The binder covers a mostly helical surface of SdhE, an FAD assembly factor from an unclassified Devosia. Hydrophobic target side chains lie there among charged and polar ones, with loops alongside the helices. The binder is a nanobody, which reaches this surface with its three CDR loops and part of its framework.

Target sequence: MTAGEEIAIRRKRLRYRAWHRGTKEMDLVLGPFADAHLENYDEAQLDKLEALMNEEDPPLLKWVLRQEEPPAHVDRSFLDLLIADHEARVAR

Starting nanobody: QVQLQESGGGLVQAGGSLRLSCAASGSISSIAVLGWYRQAPGKLRELVAAINSDGFTIYADSVKGRFTISRDNAKNTVYLQMNSLKAEDTAVYYCNAFESSGGRVDQYWGQGTQVTVSS

Structure prediction before any mutation:
């Protein structure tokens, strides 16, 4: 398996995880983000998305809706990018 | 306090290119997300592109492959390179800085620069 095939498989896996969170609310936060941006992400960007998707969904949703401050370990700059994307979609 | 000033707008023929710049001044956080939004007459303001402090980007579907956002942290400046312009790109383009801190989200907006694409 080539390096290009490995990252393509990782992108598909993360896209699947983004759409299959178990609630419609979280699917609609992460799924469209992955559909729109993931195919061009390198390993570093995939690491950032994966780290967010490894968080528990109830707190992650509260962070995205700006109802709760994320803890210090969360990459605030990447989370803010996800929030900007989500808010742009719901405003349409 | 943060101030944002856009430049580079104007009139361009369809198929042409423009490059927008936005200089940020004041106390901008090094982790702020910088972005471009646009508003056409009679429409809601929409996100065009955003870039975070690590250089990671998002783009609206309507501009993917034609527009490129970039930032120069040394100059506190964000750019939008707009290629293959179409009439539907006609709008006022606004620079935005977005940051969250201490349970607050602060957004800052420039005054806007007009882009008009003629056939």
């Amino acid at each position: 398996m080539t390096a290009g095939e490995e990252i393509a498989i990782r992108r598909k896996r993360l896209r699947y995880r983004a759409w299959h969170r178990g609630t419609k609310e979280m699917d609609l936060v992460l799924g469209p983000f992955a559909d729109a941006h993931l195919e061009n992400y390198d390993e570093a960007q995939l690491d950032k998305l994966e780290a967010l998707m490894n968080e528990e969904d109830p707190p992650l949703l509260k962070w995205v809706l700006r109802q709760e401050e994320p803890p210090a370990h969360v990459d605030r700059s990447f989370l803010d990018l996800l929030i900007a994307d989500h808010e742009a979609r719901v405003a349409r | 306090q943060v101030q944002l000033q856009e430049s580079g707008g104007g009139l361009v023929q369809a198929g042409g290119s423009l490059r927008l710049s936005c200089a940020a001044s004041g106390s901008i956080s090094s982790i702020a997300v910088l972005g471009w939004y646009r508003q056409a007459p009679g429409k809601l303001r929409e996100l065009v592109a955003a870039i975070n402090s690590d250089g990671f980007t998002i783009y609206a579907d309507s501009v993917k492959g034609r527009f490129t956002i970039s930032r120069d942290n040394a100059k506190n400046t964000v750019y939008l390179q707009m290629n293959s312009l179409k009439a539907e790109d006609t709008a006022v383009y606004y620079c935005n800085a977005f940051e969250s801190s201490g349970g607050r989200v602060d957004q800052y907006w420039g005054q806007g620069t007009q882009v008009t694409v003629s056939s």

Residues are numbered sequentially along each chain, not by an antibody scheme. All structures, and all verdicts on whether binding rises, falls or holds, come from computation rather than measurement. Each mutant is built on the best design so far, called the reference, and compared with it. Replacements are always in the binder.

In CDR3, F98 rests against target D80 and I83, and V105 against target R66. Is F98I with V105W a favourable change for binding?

Result: Neutral, by prediction, so the reference stays. I98 only grazes target A84, while the large W105 spreads over R66, D80 and I83 and hydrogen-bonds to E87. Binder A32 gains contact with D80, but binder S100 loses its backbone bond to target R76. Gains and losses may cancel.

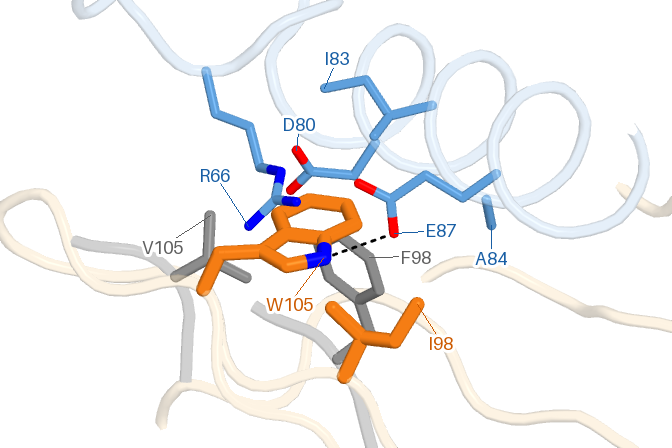
V105W and F98I near target R66, D80, I83, A84 and E87, with old side chains gray, new ones orange and target residues blue. Dashes in these pictures mark polar contacts in a single prediction; some don't hold up in repeat predictions, and the text doesn't count them.

S53 in CDR2 hydrogen-bonds to target S77 through both backbone and side chain. How does S53L change affinity?

Result: It probably leaves it unchanged, and is not kept. Leucine retains the backbone bond and leans on S77, which may make up for the missing hydroxyl.

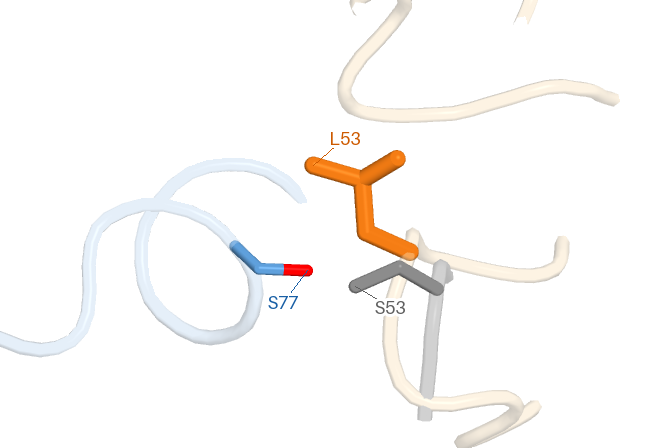
S53L beside target S77.

F56 in CDR2 lies against target A44, Q45, K48 and F78, and V105 against R66. Is F56M with V105Y likely to strengthen binding?

Result: Yes, likely, and this mutant becomes the reference. M56 keeps Q45, K48 and F78 and reaches Y41 in place of A44, while Y105 still meets R66. Binder D54 now lies against target K48 and forms a salt bridge with it. Flexible methionine may fit this site better than a rigid ring, though this mutant alone cannot separate the replacements.

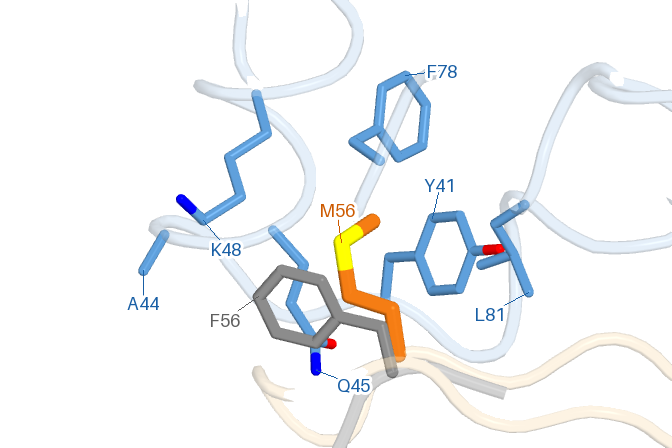
F56M among target Y41, A44, Q45, K48, F78 and L81.

In this reference, S53 still has its backbone and side-chain bonds to target S77. Would S53L now be a step backward?

Result: No, the prediction is more like standing still, and serine stays. The backbone bond survives and binder A32 comes against S77. The serine hydroxyl again seems dispensable.

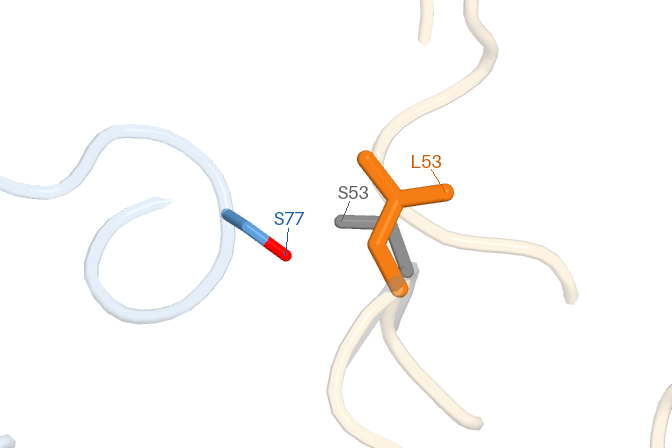
S53L next to target S77.

F98 now touches target R66 and D80. After F98I alone, does binding go down?

Result: No, it is predicted to go up, and I98 joins the reference. Isoleucine keeps the D80 contact. Binder A32, in CDR1, gains a backbone bond to target S77 and touches D80, although S100 loses its backbone bond to R76. A compact, branched side chain may let CDR1 settle against the helix. The earlier neutral pairing with W105 suggests that the benefit depends on the rest of the binder.

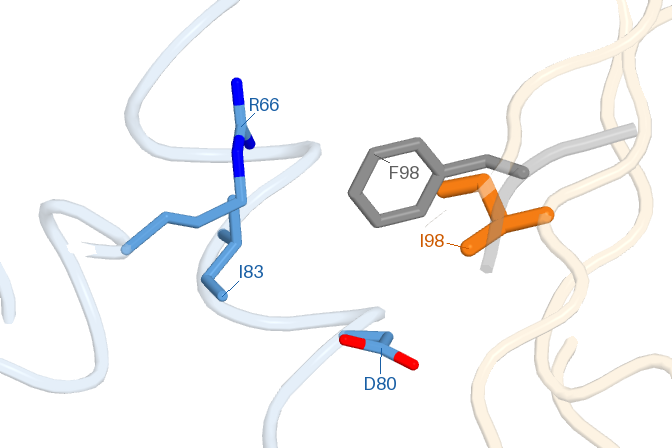
F98I near target R66, D80 and I83.

In CDR2, D54 lies against target K48 and pairs with its charge, but is also near the like-charged target D75. T57 bonds through its backbone to target Y41. Is D54N with T57S favourable?

Result: Neither favourable nor harmful in the model, and neither is kept. N54 gives up the salt bridge but hydrogen-bonds to D75 and, through its backbone, to Q45. S57 keeps the Y41 bond, and binder I58 gains target A84. Relief from repulsion plausibly offsets the lost attraction.

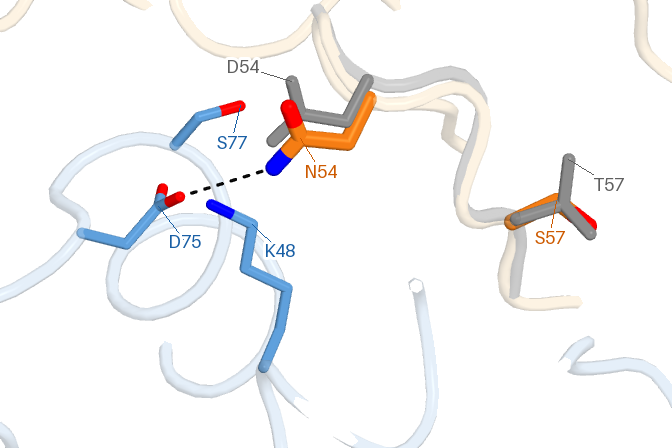
D54N and T57S, with target K48, D75 and S77.

I98 sits against target D80. How does I98M change affinity?

Result: It probably lowers it, so isoleucine stays. Methionine hardly reaches D80. Binder A32 and S53 lose their backbone bonds to target S77, and D54 fits less closely against K48. With phenylalanine also the poorer choice, a short, branched shape appears to matter here beyond hydrophobicity.

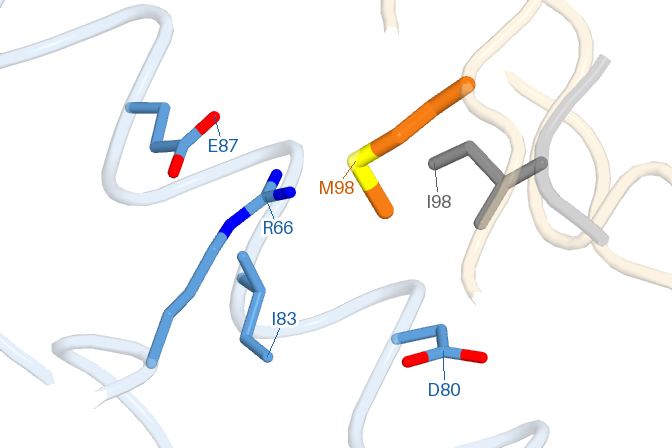
I98M with target R66, D80, I83 and E87.

Y105 hydrogen-bonds to target R66 and lies against both R66 and D80. Is Y105I likely to strengthen binding?

Result: No, it is probably neutral, and tyrosine stays. I105 touches only R66, while binder D54 gains a backbone bond to target Q45 and I58 meets A84. Neither the ring nor its hydroxyl seems essential.

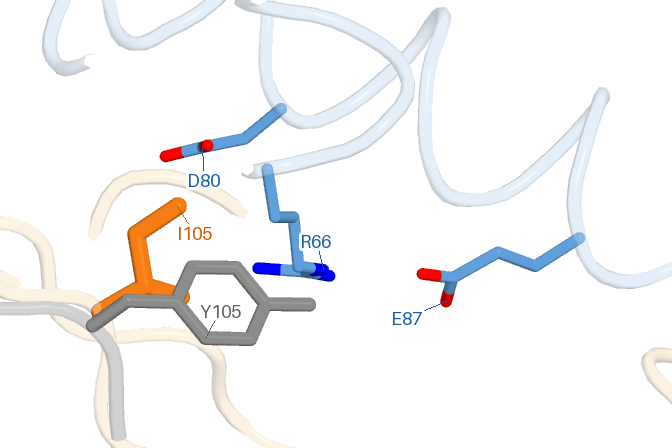
Y105I near target R66, D80 and E87.

Y59 in CDR2 only brushes target H37 and N40, while S100 in CDR3 hydrogen-bonds to target R76 and D80. Would Y59Q with S100A be a step backward?

Result: Yes, predicted binding worsens, and both are discarded. Q59 gains a hydrogen bond to H37, but A100, lacking a hydroxyl, makes only faint contact with R76 and D80. Binder A32, N52 and S53 lose bonds to target S77, although D54 gains one. Losing the serine's polar hold is a plausible cause, but Q59 may share the blame.

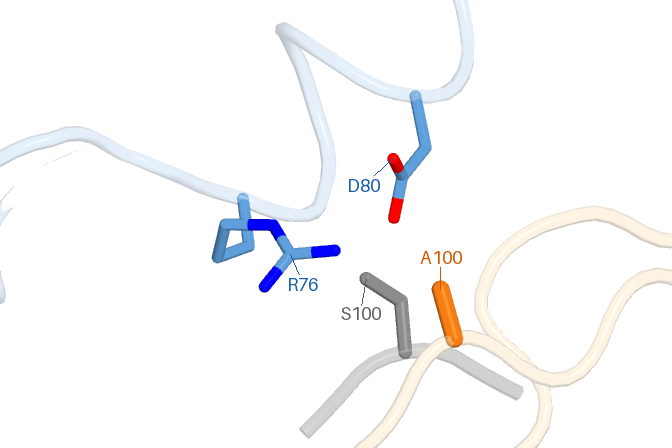
S100A beside target R76 and D80.

S53 offers target S77 both its backbone and its hydroxyl. After S53G, does binding go down?

Result: No, it is expected to stay level, and the reference is unchanged. Glycine keeps the backbone bond, and binder D54 adds its own to target Q45. That no side chain is needed suggests this position works mainly through its backbone.

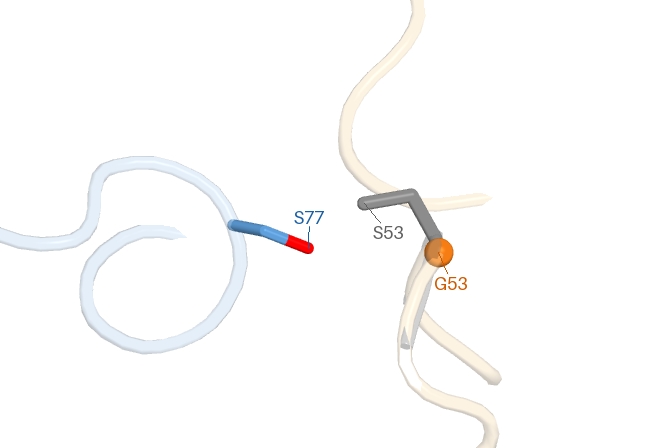
S53G beside target S77.

M56 nestles against target Y41, Q45, K48 and F78, and S100 bonds to R76 and D80. Is M56Y with S100A a favourable change?

Result: No, it is predicted to be strongly unfavourable, and is dropped. Y56 misses Y41, and A100 scarcely meets its former partners. Binder D54 loses its contact and salt bridge with K48, and A32 its bond to S77. New contacts from binder L44 to target R92 and from Y105 to R76 hint at a shifted pose. Either replacement could contribute.

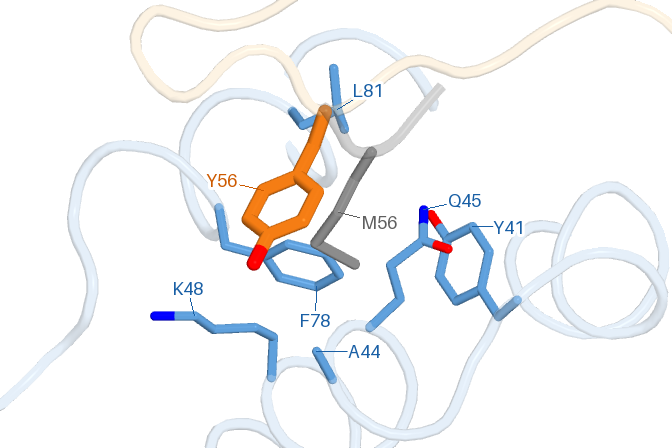
M56Y among target Y41, A44, Q45, K48, F78 and L81.

M56 touches target Y41 as well as Q45, K48 and F78. How does M56F, restoring the starting residue, change affinity?

Result: It probably lowers it sharply, so methionine stays. As in the tyrosine mutant, the Y41 contact goes, binder D54 parts from K48, and binder L44 meets target R92. This single replacement shows that methionine matters in the model, perhaps because it bends into a space where rings disturb the seating of CDR2.

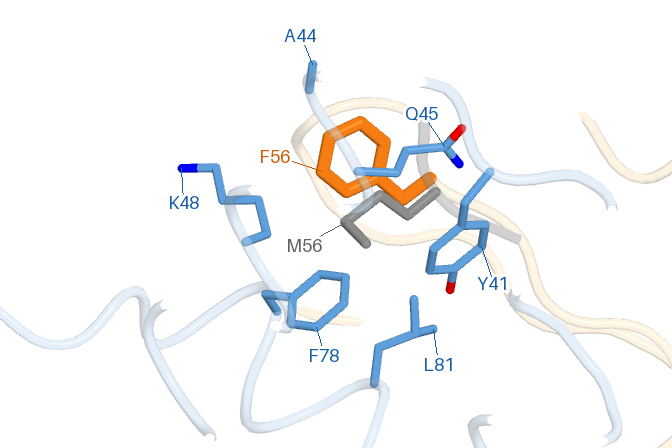
M56F among target Y41, A44, Q45, K48, F78 and L81.

S53 bonds to target S77, while G102 in CDR3 has no lasting contact with the target. Is S53L with G102E likely to strengthen binding?

Result: Yes, likely, and the pair enters the reference. L53 keeps the backbone bond and rests on S77, while E102 only skims the like-charged target E69. Binder D54 gains a backbone bond to Q45, and N52 loses a bond to S77. These contacts do not explain the gain. S53L was neutral in earlier references, which points to E102 or the combination, but G102E is untested alone.

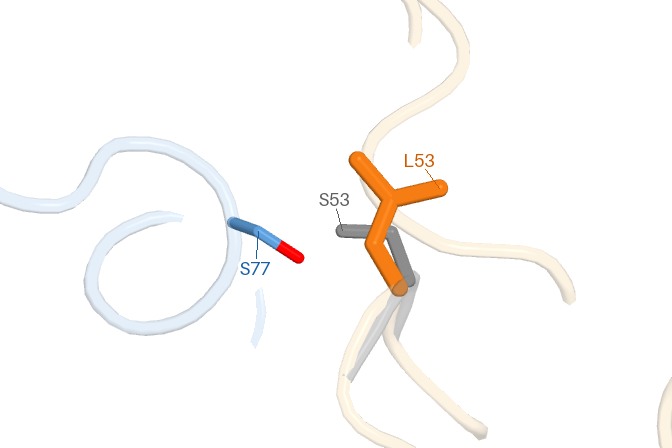
S53L against target S77.

Y59 lightly touches target H37 and N40, and Y105 leans on R66. Would Y59F with Y105N be a step backward?

Result: No, predicted binding stands still, and neither is adopted. F59 makes the same light contacts, N105 hydrogen-bonds to R66 and D80, and binder S100 comes against target R76. Polar bonds can apparently stand in for nonpolar contact at 105.

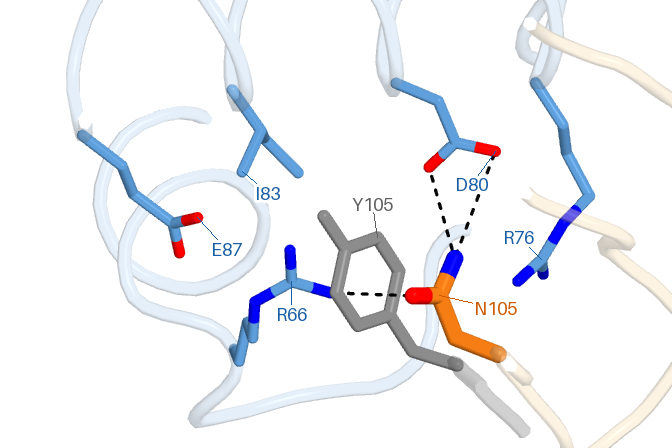
Y105N near target R66, R76, D80, I83 and E87.

L53 rests on target S77 and bonds to it through the backbone. After L53I, does binding go down?

Result: No, it stays level in the prediction, and leucine remains. Isoleucine loses the side-chain contact but keeps the backbone bond, and binder N52 regains its bond to S77. This again suggests a tolerant position.

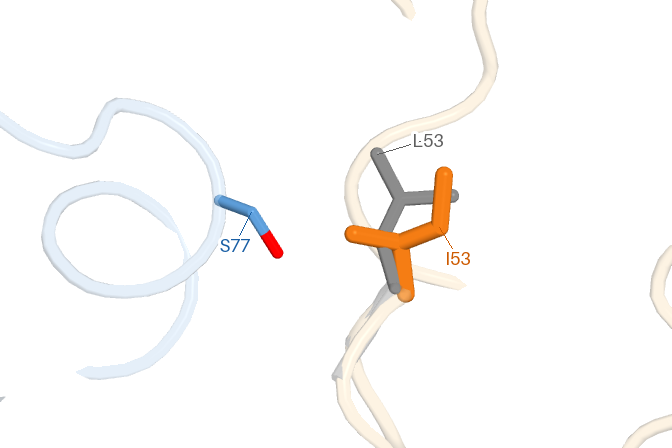
L53I beside target S77.

I58 in CDR2 sits against target F33, H37, L81, A84 and D85, while Y59 just brushes H37 and N40. Is I58Q with Y59T favourable?

Result: No, it is predicted to be far worse, and is rejected. The mutant cannot be placed reliably on the target, so its contacts are unknown. Putting a polar amide against hydrophobic F33 and L81 is a likely cause, though losing the ring at 59 may also count.

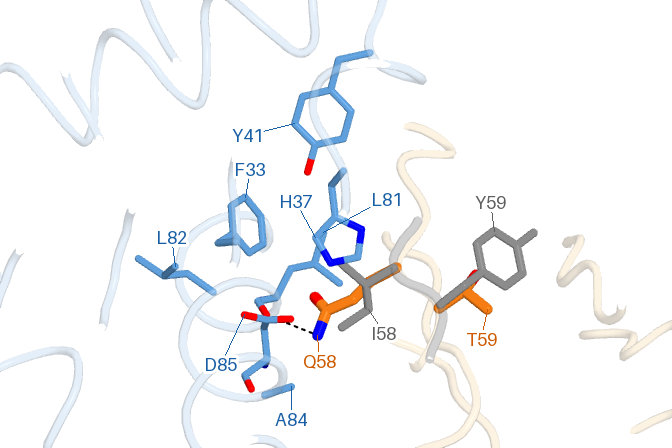
I58Q and Y59T, with target F33, H37, Y41, L81, A84 and D85.

D54 forms a salt bridge with target K48 and a backbone bond to Q45, close to D75. S100 hydrogen-bonds to target D80. How does D54Q with S100I change affinity?

Result: It probably lowers it, and the reference stands. Q54 hydrogen-bonds to K48 and engages S77, while I100 lies against R66, D80 and I83 and bonds through its backbone to R76. Binder I98 loses D80, however, and G103 loses its backbone bond to target E69. Since losing the salt bridge was tolerated with N54, a bulky residue displacing CDR3 is a plausible explanation, though neither replacement is isolated.

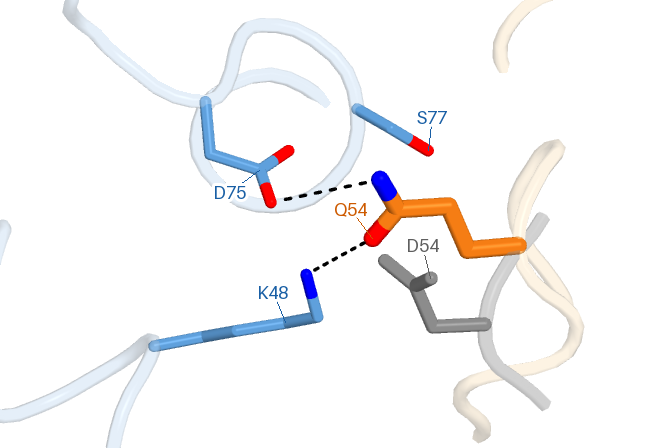
D54Q near target K48, D75 and S77.

The best design overall carries S53L, F56M, F98I, G102E and V105Y. It is predicted to bind far better than the starting nanobody, with a confidently modelled interface.

Final nanobody: QVQLQESGGGLVQAGGSLRLSCAASGSISSIAVLGWYRQAPGKLRELVAAINLDGMTIYADSVKGRFTISRDNAKNTVYLQMNSLKAEDTAVYYCNAIESSEGRYDQYWGQGTQVTVSS

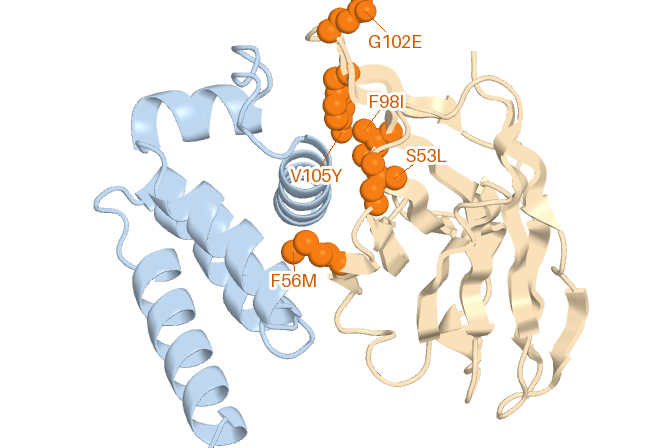
The whole final complex, with the target pale blue, the binder pale orange and side chains that differ from the start as orange spheres.

The predictions favour a binder that fits the target's hydrophobic patches closely while keeping its hydrogen bonds to S77 and D80. The clearest preferences are flexible methionine at binder position 56, against target Y41, Q45, K48 and F78, and compact isoleucine at 98, against D80. Hydrophobic I58 over target F33 and L81, and small, polar S100 bonding to D80, also appear important, though each is tested only alongside another replacement. The backbones of binder A32 and residue 53 hold target S77.

There is more freedom elsewhere. Position 53 accepts small or aliphatic residues, 105 accepts aromatic, aliphatic or polar ones, and 54 takes aspartate or asparagine between target K48 and D75. E102 belongs to the best design, but its role is unexplained. The predictions argue against aromatic rings at 56 and against phenylalanine or methionine at 98, and more tentatively against a polar residue at 58, losing the hydroxyl at 100, or losing the ring at 59.